# Remodelling an antibody Fv against a *Neisseria* toxin-antitoxin protein

The target is a toxin-antitoxin system protein from *Neisseria*, possibly one domain of a longer chain. The binder is an antibody Fv, a heavy and a light variable domain. Structures and outcomes alike are computed: each verdict condenses how a prediction model sees the interface, and none of it is a bench measurement.

Target sequence: MDSEAQRRHNRRIASIRTGKAWLMNDSKWQKIFDVVFAETGQQFAKAKMLGDERMYDMRLEIYSEDLRGYSDDWIAGPLKLSEIEYIETVLPPDVCAARLTQAIRERGQYEFEIKDQTLTIYGYL

Starting Fv, heavy then light chain: VH: QVQLQQSGGGSVKPGGSLKLSCSASGFDIIYSTMSWVRQTPEKRLEWVASMRLGGRTLYPDTVKGRFTISRDTVKNIVYLQMSSLRSEDTAMYYCVRTWRGDRYWGQGTTVTVSS VL: DVLLTQTPLSLPVSLGEQASISCRSSQSVVSNQGDTYLEWYLQKPGQSPKLLIYKVSNLDSGVPDRFSGSGSGTDFTLKISRVEAEDLGIYYCFQGSPNSYTFGGGTKLEIK

Co-folded model of the target and the binder:
């Protein structure tokens, strides 16, 4: 049974979602994390969460044991993937933006941009 | 509302054991990092245990092998089992939740280790 | 492990004066993505510590703007522009890493 605080949080998230396009499910997050790691070796990002003014460090990895839909950065604690508005990650200097763009597009339909060696991947627009 | 209600403190002689409890409401402990932080009589704050996503545990060297963090995910309770207690373990013990960069502290429980 | 050294240990002030507290880390506390996870807490008597500032300089919700944080690398500072009675207590700097949490030794802000 969800607590009153958890139900209030869920209602707040649902309200924010009403004004946005929801772009990512957990499977799509996993796929794009895998592509980014394979192409760049990058394992870390910063996440902007829905309804939150702050950015949090996160791992580009879904914790796979018996918990799904979360990533854990160890400093900020677990972050729910379905509540990620967008992530940003600074790419290694030797990463080619055009190559990474092509690799991402080959894996599926994602909303992302690469600007000034920073990859942004959108969970909502 | 997030609440952390602590219990299980008390007095014990050196070499003894105690088990602290932290009952959580307003969230599911398996989706947070749960930690124990103690405050010594000299007002120093010291981290002593964490349980992270997936049940993985971490300890500083000062208590490793003597303290064990554990949980009951059905009752939503975090525990600190303390063994081989020493006088320097005397402190106020806080249960701490970390979620989205915020730390939520319990009310604390006192542990006194003395002859 | 990261070691945090706070100075001074005791800081007597008159109300309305500025207060400044230093925290020095034994190594850089900058994350892979360029953020510095250095926090400041205030603990009033009989209470648990409460967050004032996160990521060096960002005020937590409801914290008065007479508080400010600054610093980079290994040297960090908390300032109170005009001390009020409600600001009295023990201040701690804090750093979290993937393997440990570290607190400074504390600074007691008290009336002169």
């Amino acid at each position: 049974m969800d607590s009153e605080a958890q139900r209030r949080h869920n209602r707040r998230i649902a309200s924010i979602r009403t004004g946005k396009a929801w772009l990512m499910n957990d499977s799509k997050w996993q796929k794009i994390f895998d592509v980014v790691f394979a192409e760049t070796g990058q394992q870390f990002a910063k996440a902007k969460m829905l309804g939150d003014e702050r950015m949090y460090d996160m791992r580009l990895e879904i914790y796979s044991e018996d918990l799904r839909g979360y990533s854990d950065d160890w400093i900020a604690g677990p972050l729910k993937l379905s509540e990620i508005e967008y992530i940003e990650t600074v790419l290694p200097p030797d990463v080619c933006a055009a190559r990474l763009t092509q690799a991402i597009r080959e894996r599926g339909q994602y909303e992302f941009e690469i600007k000034d060696q920073t990859l942004t991947i959108y969970g909502y627009l | 509302q997030v609440q952390l209600q602590q219990s299980g403190g008390g007095s014990v002689k050196p070499g003894g054991s105690l088990k602290l409890s932290c009952s959580a409401s307003g969230f599911d402990i398996i989706y947070s990092t749960m930690s124990w932080v103690r405050q010594t009589p000299e007002k120093r704050l010291e981290w002593v245990a964490s349980m992270r996503l997936g049940g993985r545990t971490l300890y500083p060297d000062t208590v490793k092998g003597r303290f064990t963090i554990s949980r009951d995910t059905v009752k939503n309770i975090v525990y600190l089992q303390m063994s081989s207690l020493r006088s320097e373990d005397t402190a106020m013990y806080y249960c701490v939740r970390t979620w989205r960069g915020d730390r939520y502290w319990g009310q604390g429980t006192t542990v006194t280790v003395s002859s | 492990d990261v070691l945090l050294t706070q100075t001074p240990l005791s800081l007597p002030v008159s109300l309305g004066e500025q207060a400044s507290i230093s925290c020095r880390s034994s190594q850089s506390v900058v994350s892979n993505q360029g953020d510095t996870y250095l926090e400041w807490y205030l603990q009033k008597p009989g209470q648990s510590p409460k967050l004032l500032i996160y990521k060096v300089s960002n005020l937590d919700s409801g914290v008065p703007d007479r508080f400010s944080g600054s610093g980079s690398g290994t040297d960090f500072t908390l300032k109170i522009s005009r001390v009020e009675a409600e600001d009295l207590g023990i201040y701690y700097c804090f750093q979290g890493s993937p393997n440990s949490y570290t607190f400074g030794g504390g600074t007691k802000l008290e009336i002169k």

Numbering is sequential along each chain, not an antibody scheme. The prefixes H: and L: mark the binder's heavy and light chains; residues without a prefix belong to the target.

The site is mostly strands and loops, edged by helical residues such as His9 and Glu83. It mixes aromatics (Phe44, Tyr56, Tyr63, Tyr70, Trp74) with acids (Asp57, Glu65, Asp66, Asp72) and a few bases (Lys46, Arg54). In the starting model the heavy chain covers Leu67, Tyr70 and the Ala76 strand end, while the light chain sits over Phe44, Lys46 and Asp57.

## 1. Aspartate in place of L:Ser31

L:Ser31, in CDR-L1, hydrogen-bonds to the target's Asp57. The swap puts a negative charge there.

The mutant scores about level with the parent sequence, which stays as it was. L:Asp31 makes no lasting contact with the target, probably because two acids repel each other. Nearby, L:Asn32 stops packing on Phe44, while H:Tyr31 picks up contacts with Asp2 and Gln6.

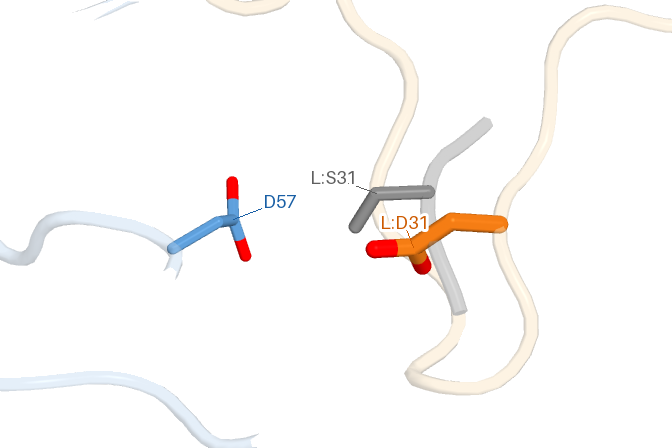
Aspartate in place of L:Ser31 beside target Asp57, with the old side chain gray, the new one orange and the target's residues blue. Here and below, any dashes link polar atoms that lie close in one sampled model; the text follows the consensus of the predictions, so the two can differ.

## 2. Arginine in place of H:Gly54

H:Gly54, in CDR-H2, only grazes Tyr63 and Leu67. Arginine brings length and positive charge toward an acidic stretch of the target.

Predicted binding is essentially unchanged, so the parent sequence is kept. H:Arg54 does form a salt bridge with Glu61, hydrogen-bonds to Ser64 and packs on Asp66. But H:Tyr31 and H:Leu53 both leave Leu67, and H:Arg56 leaves Tyr63. The likely reading is that new polar contacts are paid for with lost packing.

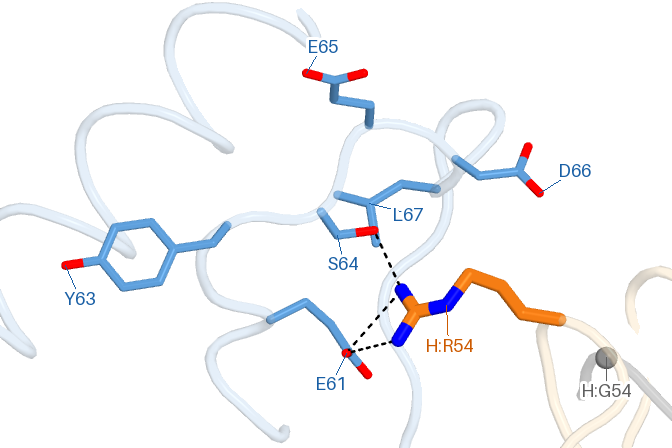
Arginine in place of H:Gly54, drawn with target residues Glu61, Tyr63, Ser64, Glu65, Asp66 and Leu67.

## 3. Phenylalanine in place of H:Tyr31

H:Tyr31, in CDR-H1, packs on Leu67 and Tyr70. The swap removes its hydroxyl and keeps the ring.

The complex is predicted to be no more and no less stable, and the parent sequence carries on. H:Phe31 packs on the same two target residues. This suggests that the ring does most of the work here and the hydroxyl adds little.

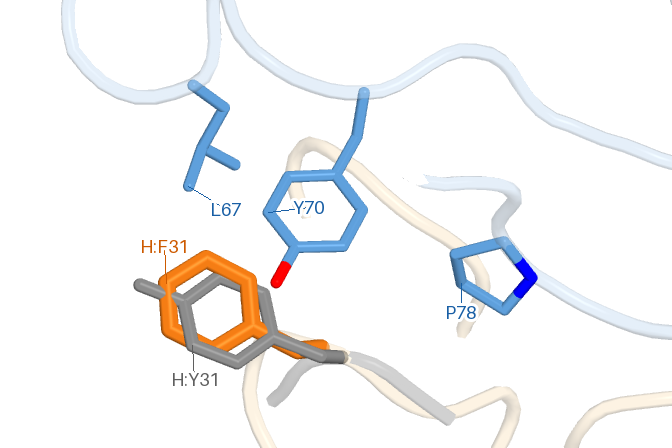
Phenylalanine in place of H:Tyr31, drawn with target residues Leu67, Tyr70 and Pro78.

## 4. Alanine in place of H:Thr98, with phenylalanine in place of L:Tyr54

H:Thr98, in CDR-H3, packs on Ala76. L:Tyr54, a framework residue, packs on Arg54 of the target.

This double mutant also ranks alongside the parent sequence, and neither swap is kept. L:Phe54 still packs on Arg54, while H:Ala98 makes only light contact around Ala76. Several neighbors lose bonds, including the salt bridge from H:Asp102 to Arg54, so the contacts alone do not explain the level result.

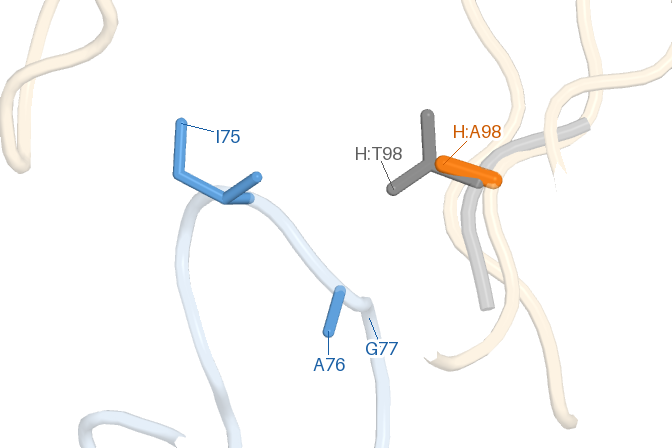
Alanine in place of H:Thr98, drawn with target residues Ile75, Ala76 and Gly77.

## 5. Aspartate in place of H:Ser32, with serine in place of L:Tyr54

H:Ser32, in CDR-H1, lies at the edge of the interface, just brushing Pro78. L:Tyr54 is again the residue packing on Arg54, and serine takes away its ring.

No real change is predicted, and the parent sequence stands. H:Asp32 brushes Pro78 as the serine did, and L:Ser54 has no stable partner. L:Gln33 gains a hydrogen bond to Thr89 and H:Leu53 packs on Ser71, which may offset the lost ring, though the paired swaps cannot be separated.

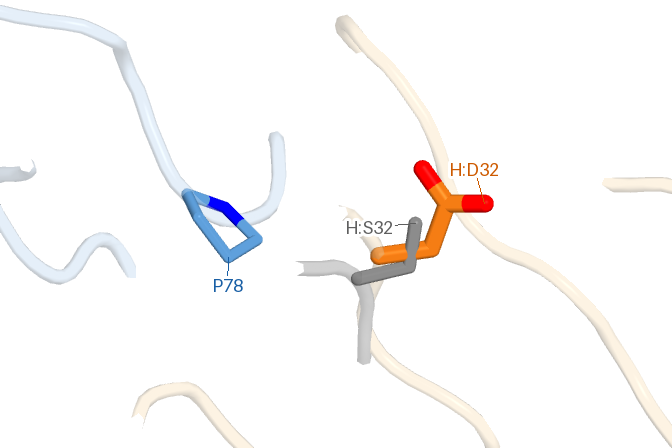
Aspartate in place of H:Ser32, drawn with target residue Pro78.

## 6. Alanine in place of H:Ser32

The same CDR-H1 position is tested alone, with the hydroxyl removed and its slight touch on Pro78 at stake.

The mutant scores neither clearly above nor clearly below the parent sequence, which is retained. H:Ala32 keeps the light touch on Pro78, and H:Leu53 adds packing on Ser71. The serine hydroxyl has no target bond to lose, which probably explains the indifference.

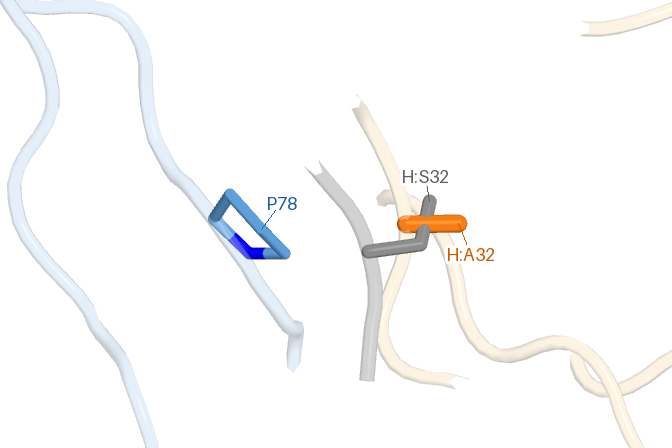
Alanine in place of H:Ser32, drawn with target residue Pro78.

## 7. Tyrosine in place of H:Arg100, with aspartate in place of L:Thr36

H:Arg100 sits in the middle of CDR-H3. It packs on Met49 and Tyr56, forms a salt bridge with Glu83, and makes backbone hydrogen bonds to Tyr56 and Ala76. L:Thr36, in CDR-L1, has no steady target contact.

The pair is predicted to stabilize the complex, a plain gain, and both swaps enter the parent sequence. H:Tyr100 keeps the backbone bonds, packs on His9 and Leu79, and uses its side chain to hydrogen-bond to Glu83 and to the backbone of Lys80. A ring that also carries a polar group probably suits this mixed surface. L:Asp36 still touches nothing, but its share of the gain is untested.

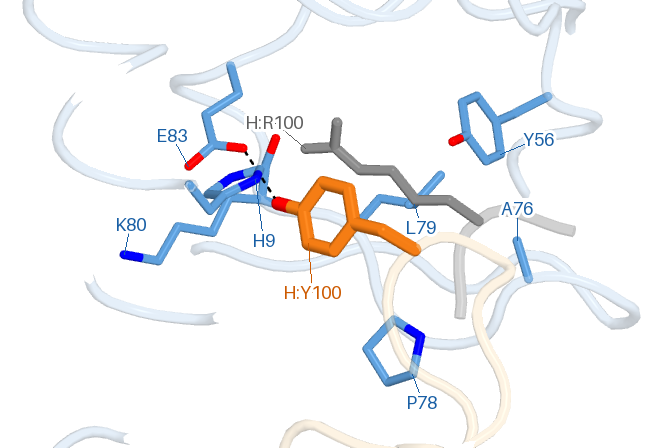
Tyrosine in place of H:Arg100, drawn with target residues His9, Tyr56, Ala76, Pro78, Leu79, Lys80 and Glu83.

## 8. Valine in place of H:Tyr100, with glycine in place of L:Ser31

H:Tyr100 now holds the contacts just described. L:Ser31 in this parent sequence packs on Trp74.

Predicted binding is far weaker, and both swaps are dropped. H:Val100 retains only the backbone pairing with Ala76; the contacts with His9, Leu79, Lys80 and Glu83 all go. L:Gly31 merely grazes Asp57. Valine has neither a ring nor a polar group, a likely cause of the drop, although the glycine may contribute.

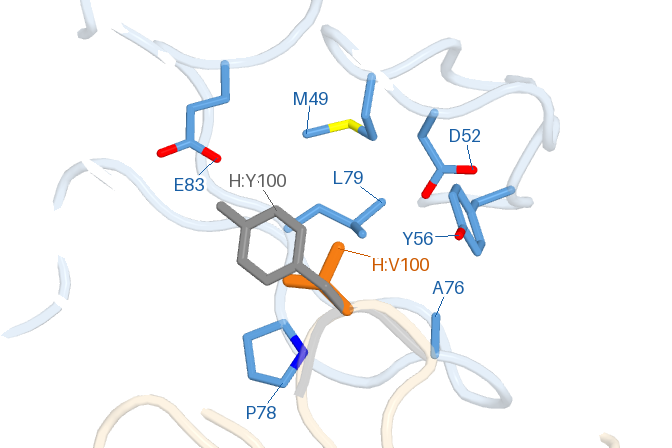
Valine in place of H:Tyr100, drawn with target residues Met49, Asp52, Tyr56, Ala76, Pro78, Leu79 and Glu83.

## 9. Tryptophan in place of H:Tyr100

This swap stands alone: a larger aromatic replaces the tyrosine that packs on His9 and Leu79 and bonds to Lys80 and Glu83.

The mutant scores far below the parent sequence, which is kept. H:Trp100 still packs on His9, adds Met49 and Glu83, and preserves both backbone bonds. Its side chain, however, no longer hydrogen-bonds to Glu83 or the Lys80 backbone. An aromatic ring by itself seems insufficient; size and polar reach probably both matter.

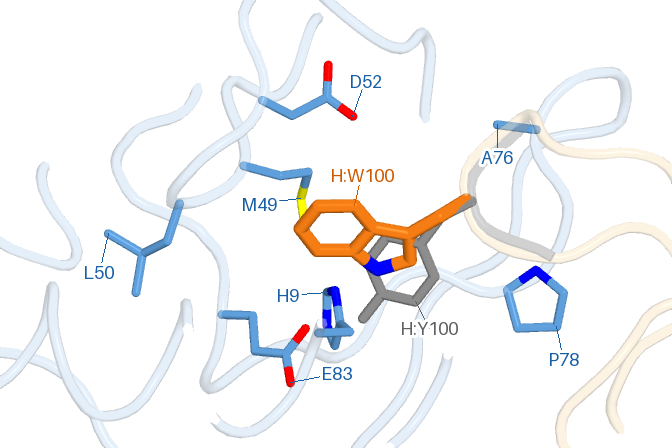
Tryptophan in place of H:Tyr100, drawn with target residues His9, Met49, Leu50, Asp52, Ala76, Pro78 and Glu83.

## 10. Glycine in place of H:Ser32, with alanine in place of L:Ser97

H:Ser32 brushes Pro78, and L:Ser97, in CDR-L3, brushes Trp74. Both swaps trim small side chains.

The complex is predicted to be strongly destabilized, and the parent sequence remains. H:Gly32 still brushes Pro78 and L:Ala97 loses Trp74, but the larger shift is in H:Trp99, which leaves Ala5, Gln6 and His9 for Tyr70. Glycine's extra flexibility might loosen the heavy-chain loops, yet the pairing leaves the cause open.

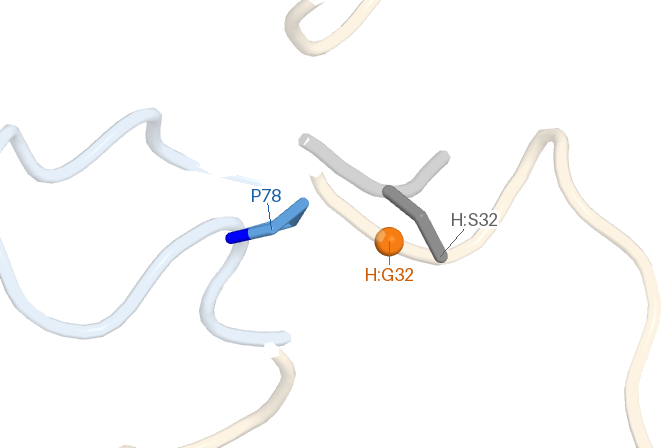
Glycine in place of H:Ser32, drawn with target residue Pro78.

## 11. Threonine in place of H:Trp99, with phenylalanine in place of L:Gly96

H:Trp99, in CDR-H3, packs on Ala5, Gln6 and His9. L:Gly96, in CDR-L3, makes a backbone hydrogen bond to Trp74.

Far weaker binding is predicted, and neither swap survives. H:Thr99 reaches only lightly to Ala76 and Gly77, and L:Phe96 packs on Ile75 in place of the Trp74 bond. H:Tyr100 also lets go of His9 and Lys80. Threonine is probably too small to replace the indole's broad surface, but the two swaps share the blame.

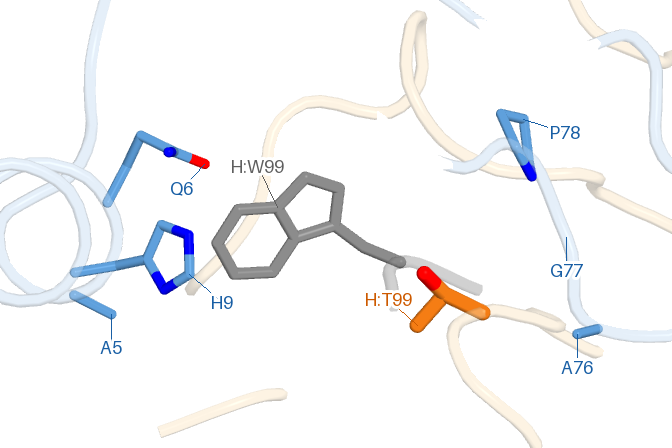
Threonine in place of H:Trp99, drawn with target residues Ala5, Gln6, His9, Ala76, Gly77 and Pro78.

## 12. Leucine in place of H:Gly101

H:Gly101, next along CDR-H3, makes backbone hydrogen bonds to Arg54 and Ala76. It has no side chain to accommodate.

The single swap puts the mutant far below the parent sequence, so glycine stays. H:Leu101 packs on Arg54 but loses both backbone bonds, and H:Tyr100 again releases His9 and Lys80. The added bulk probably disturbs a tightly fitted part of the loop.

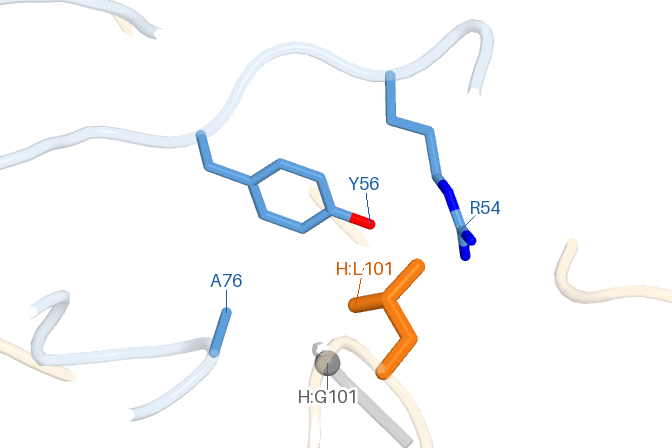
Leucine in place of H:Gly101, drawn with target residues Arg54, Tyr56 and Ala76.

## 13. Tyrosine in place of L:Asn32

L:Asn32, in CDR-L1, packs on Phe44. Tyrosine offers a larger, aromatic side chain at the same spot.

The mutant scores plainly above the parent sequence and replaces it. L:Tyr32 packs on Phe44 and Lys46, its side chain hydrogen-bonds to the Phe44 backbone, and its own backbone bonds to Lys46. The salt bridge from H:Asp102 to Arg54 disappears, but the broader aromatic contact probably outweighs it.

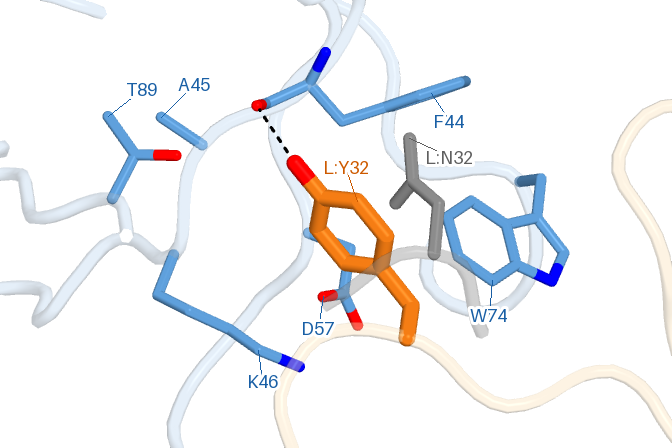
Tyrosine in place of L:Asn32, drawn with target residues Phe44, Ala45, Lys46, Asp57, Trp74 and Thr89.

## 14. Threonine in place of L:Ser97

L:Ser97 only brushes Trp74. Threonine keeps the hydroxyl and adds a methyl group.

Predicted binding is plainly stronger, and the swap is carried forward. Yet L:Thr97 touches Trp74 as lightly as before. The new contacts lie on the heavy chain: H:Arg56 forms a salt bridge with Glu65 and packs on Tyr63, and H:Leu53 packs on Asp66. Nothing in the contacts links these to the swap, so the gain remains unexplained.

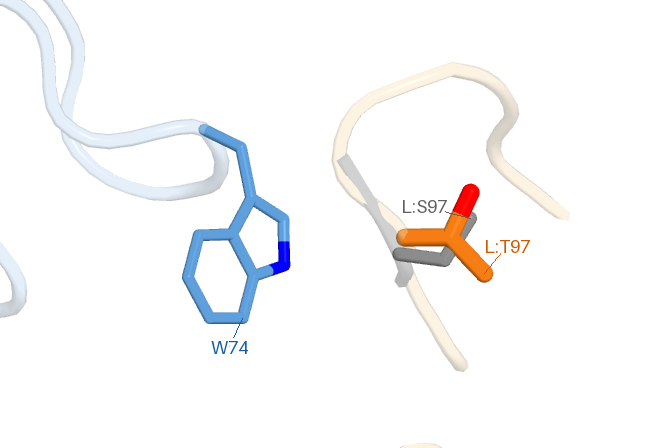
Threonine in place of L:Ser97, drawn with target residue Trp74.

## The design that leads

The last mutant is the overall best and is predicted to bind far more strongly than the starting Fv. It carries H:Tyr100, L:Asp36, L:Tyr32 and L:Thr97.

Final Fv, heavy then light chain: VH: QVQLQQSGGGSVKPGGSLKLSCSASGFDIIYSTMSWVRQTPEKRLEWVASMRLGGRTLYPDTVKGRFTISRDTVKNIVYLQMSSLRSEDTAMYYCVRTWYGDRYWGQGTTVTVSS VL: DVLLTQTPLSLPVSLGEQASISCRSSQSVVSYQGDDYLEWYLQKPGQSPKLLIYKVSNLDSGVPDRFSGSGSGTDFTLKISRVEAEDLGIYYCFQGTPNSYTFGGGTKLEIK

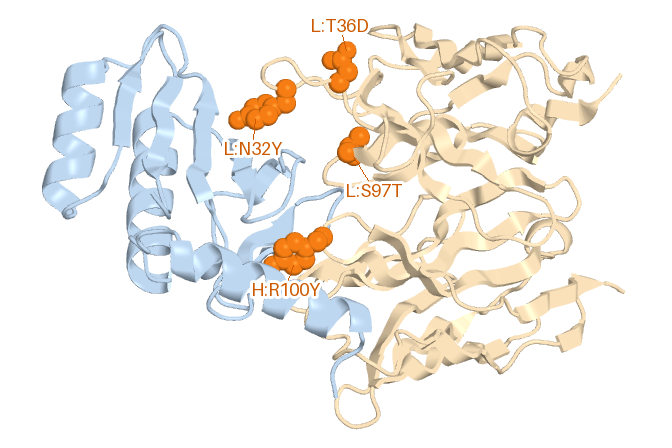
The whole final complex, with the target pale blue, the binder pale orange and the side chains that differ from the start as orange spheres.

## What this target wants from a binder

The predictions favor a CDR-H3 built around three neighbors. Position H:100 wants a tyrosine, able to pack on His9 and Leu79 while bonding to Glu83 and the Lys80 backbone; valine and tryptophan both fall far short, though valine was tested with a second swap. H:99 appears to want a broad aromatic against Gln6 and His9, a lesson softened by its paired test. H:101 should stay glycine, as leucine alone is very costly.

On the light chain, L:32 favors tyrosine over Phe44 and Lys46. L:97 favors threonine for reasons the contacts do not show, and L:Asp36 has never been tested alone.

Around Leu67 and Tyr70, an aromatic at H:31 suffices, with or without a hydroxyl. The acids Glu65, Asp66 and Asp72 offer partners for positive side chains such as H:Arg56, but an added charge at H:54 brings no net gain. H:32 tolerates alanine; glycine there is best avoided until tested alone. Above all, the predictions warn against giving up the central tyrosine's polar contacts for bulk, or crowding the glycine beside it.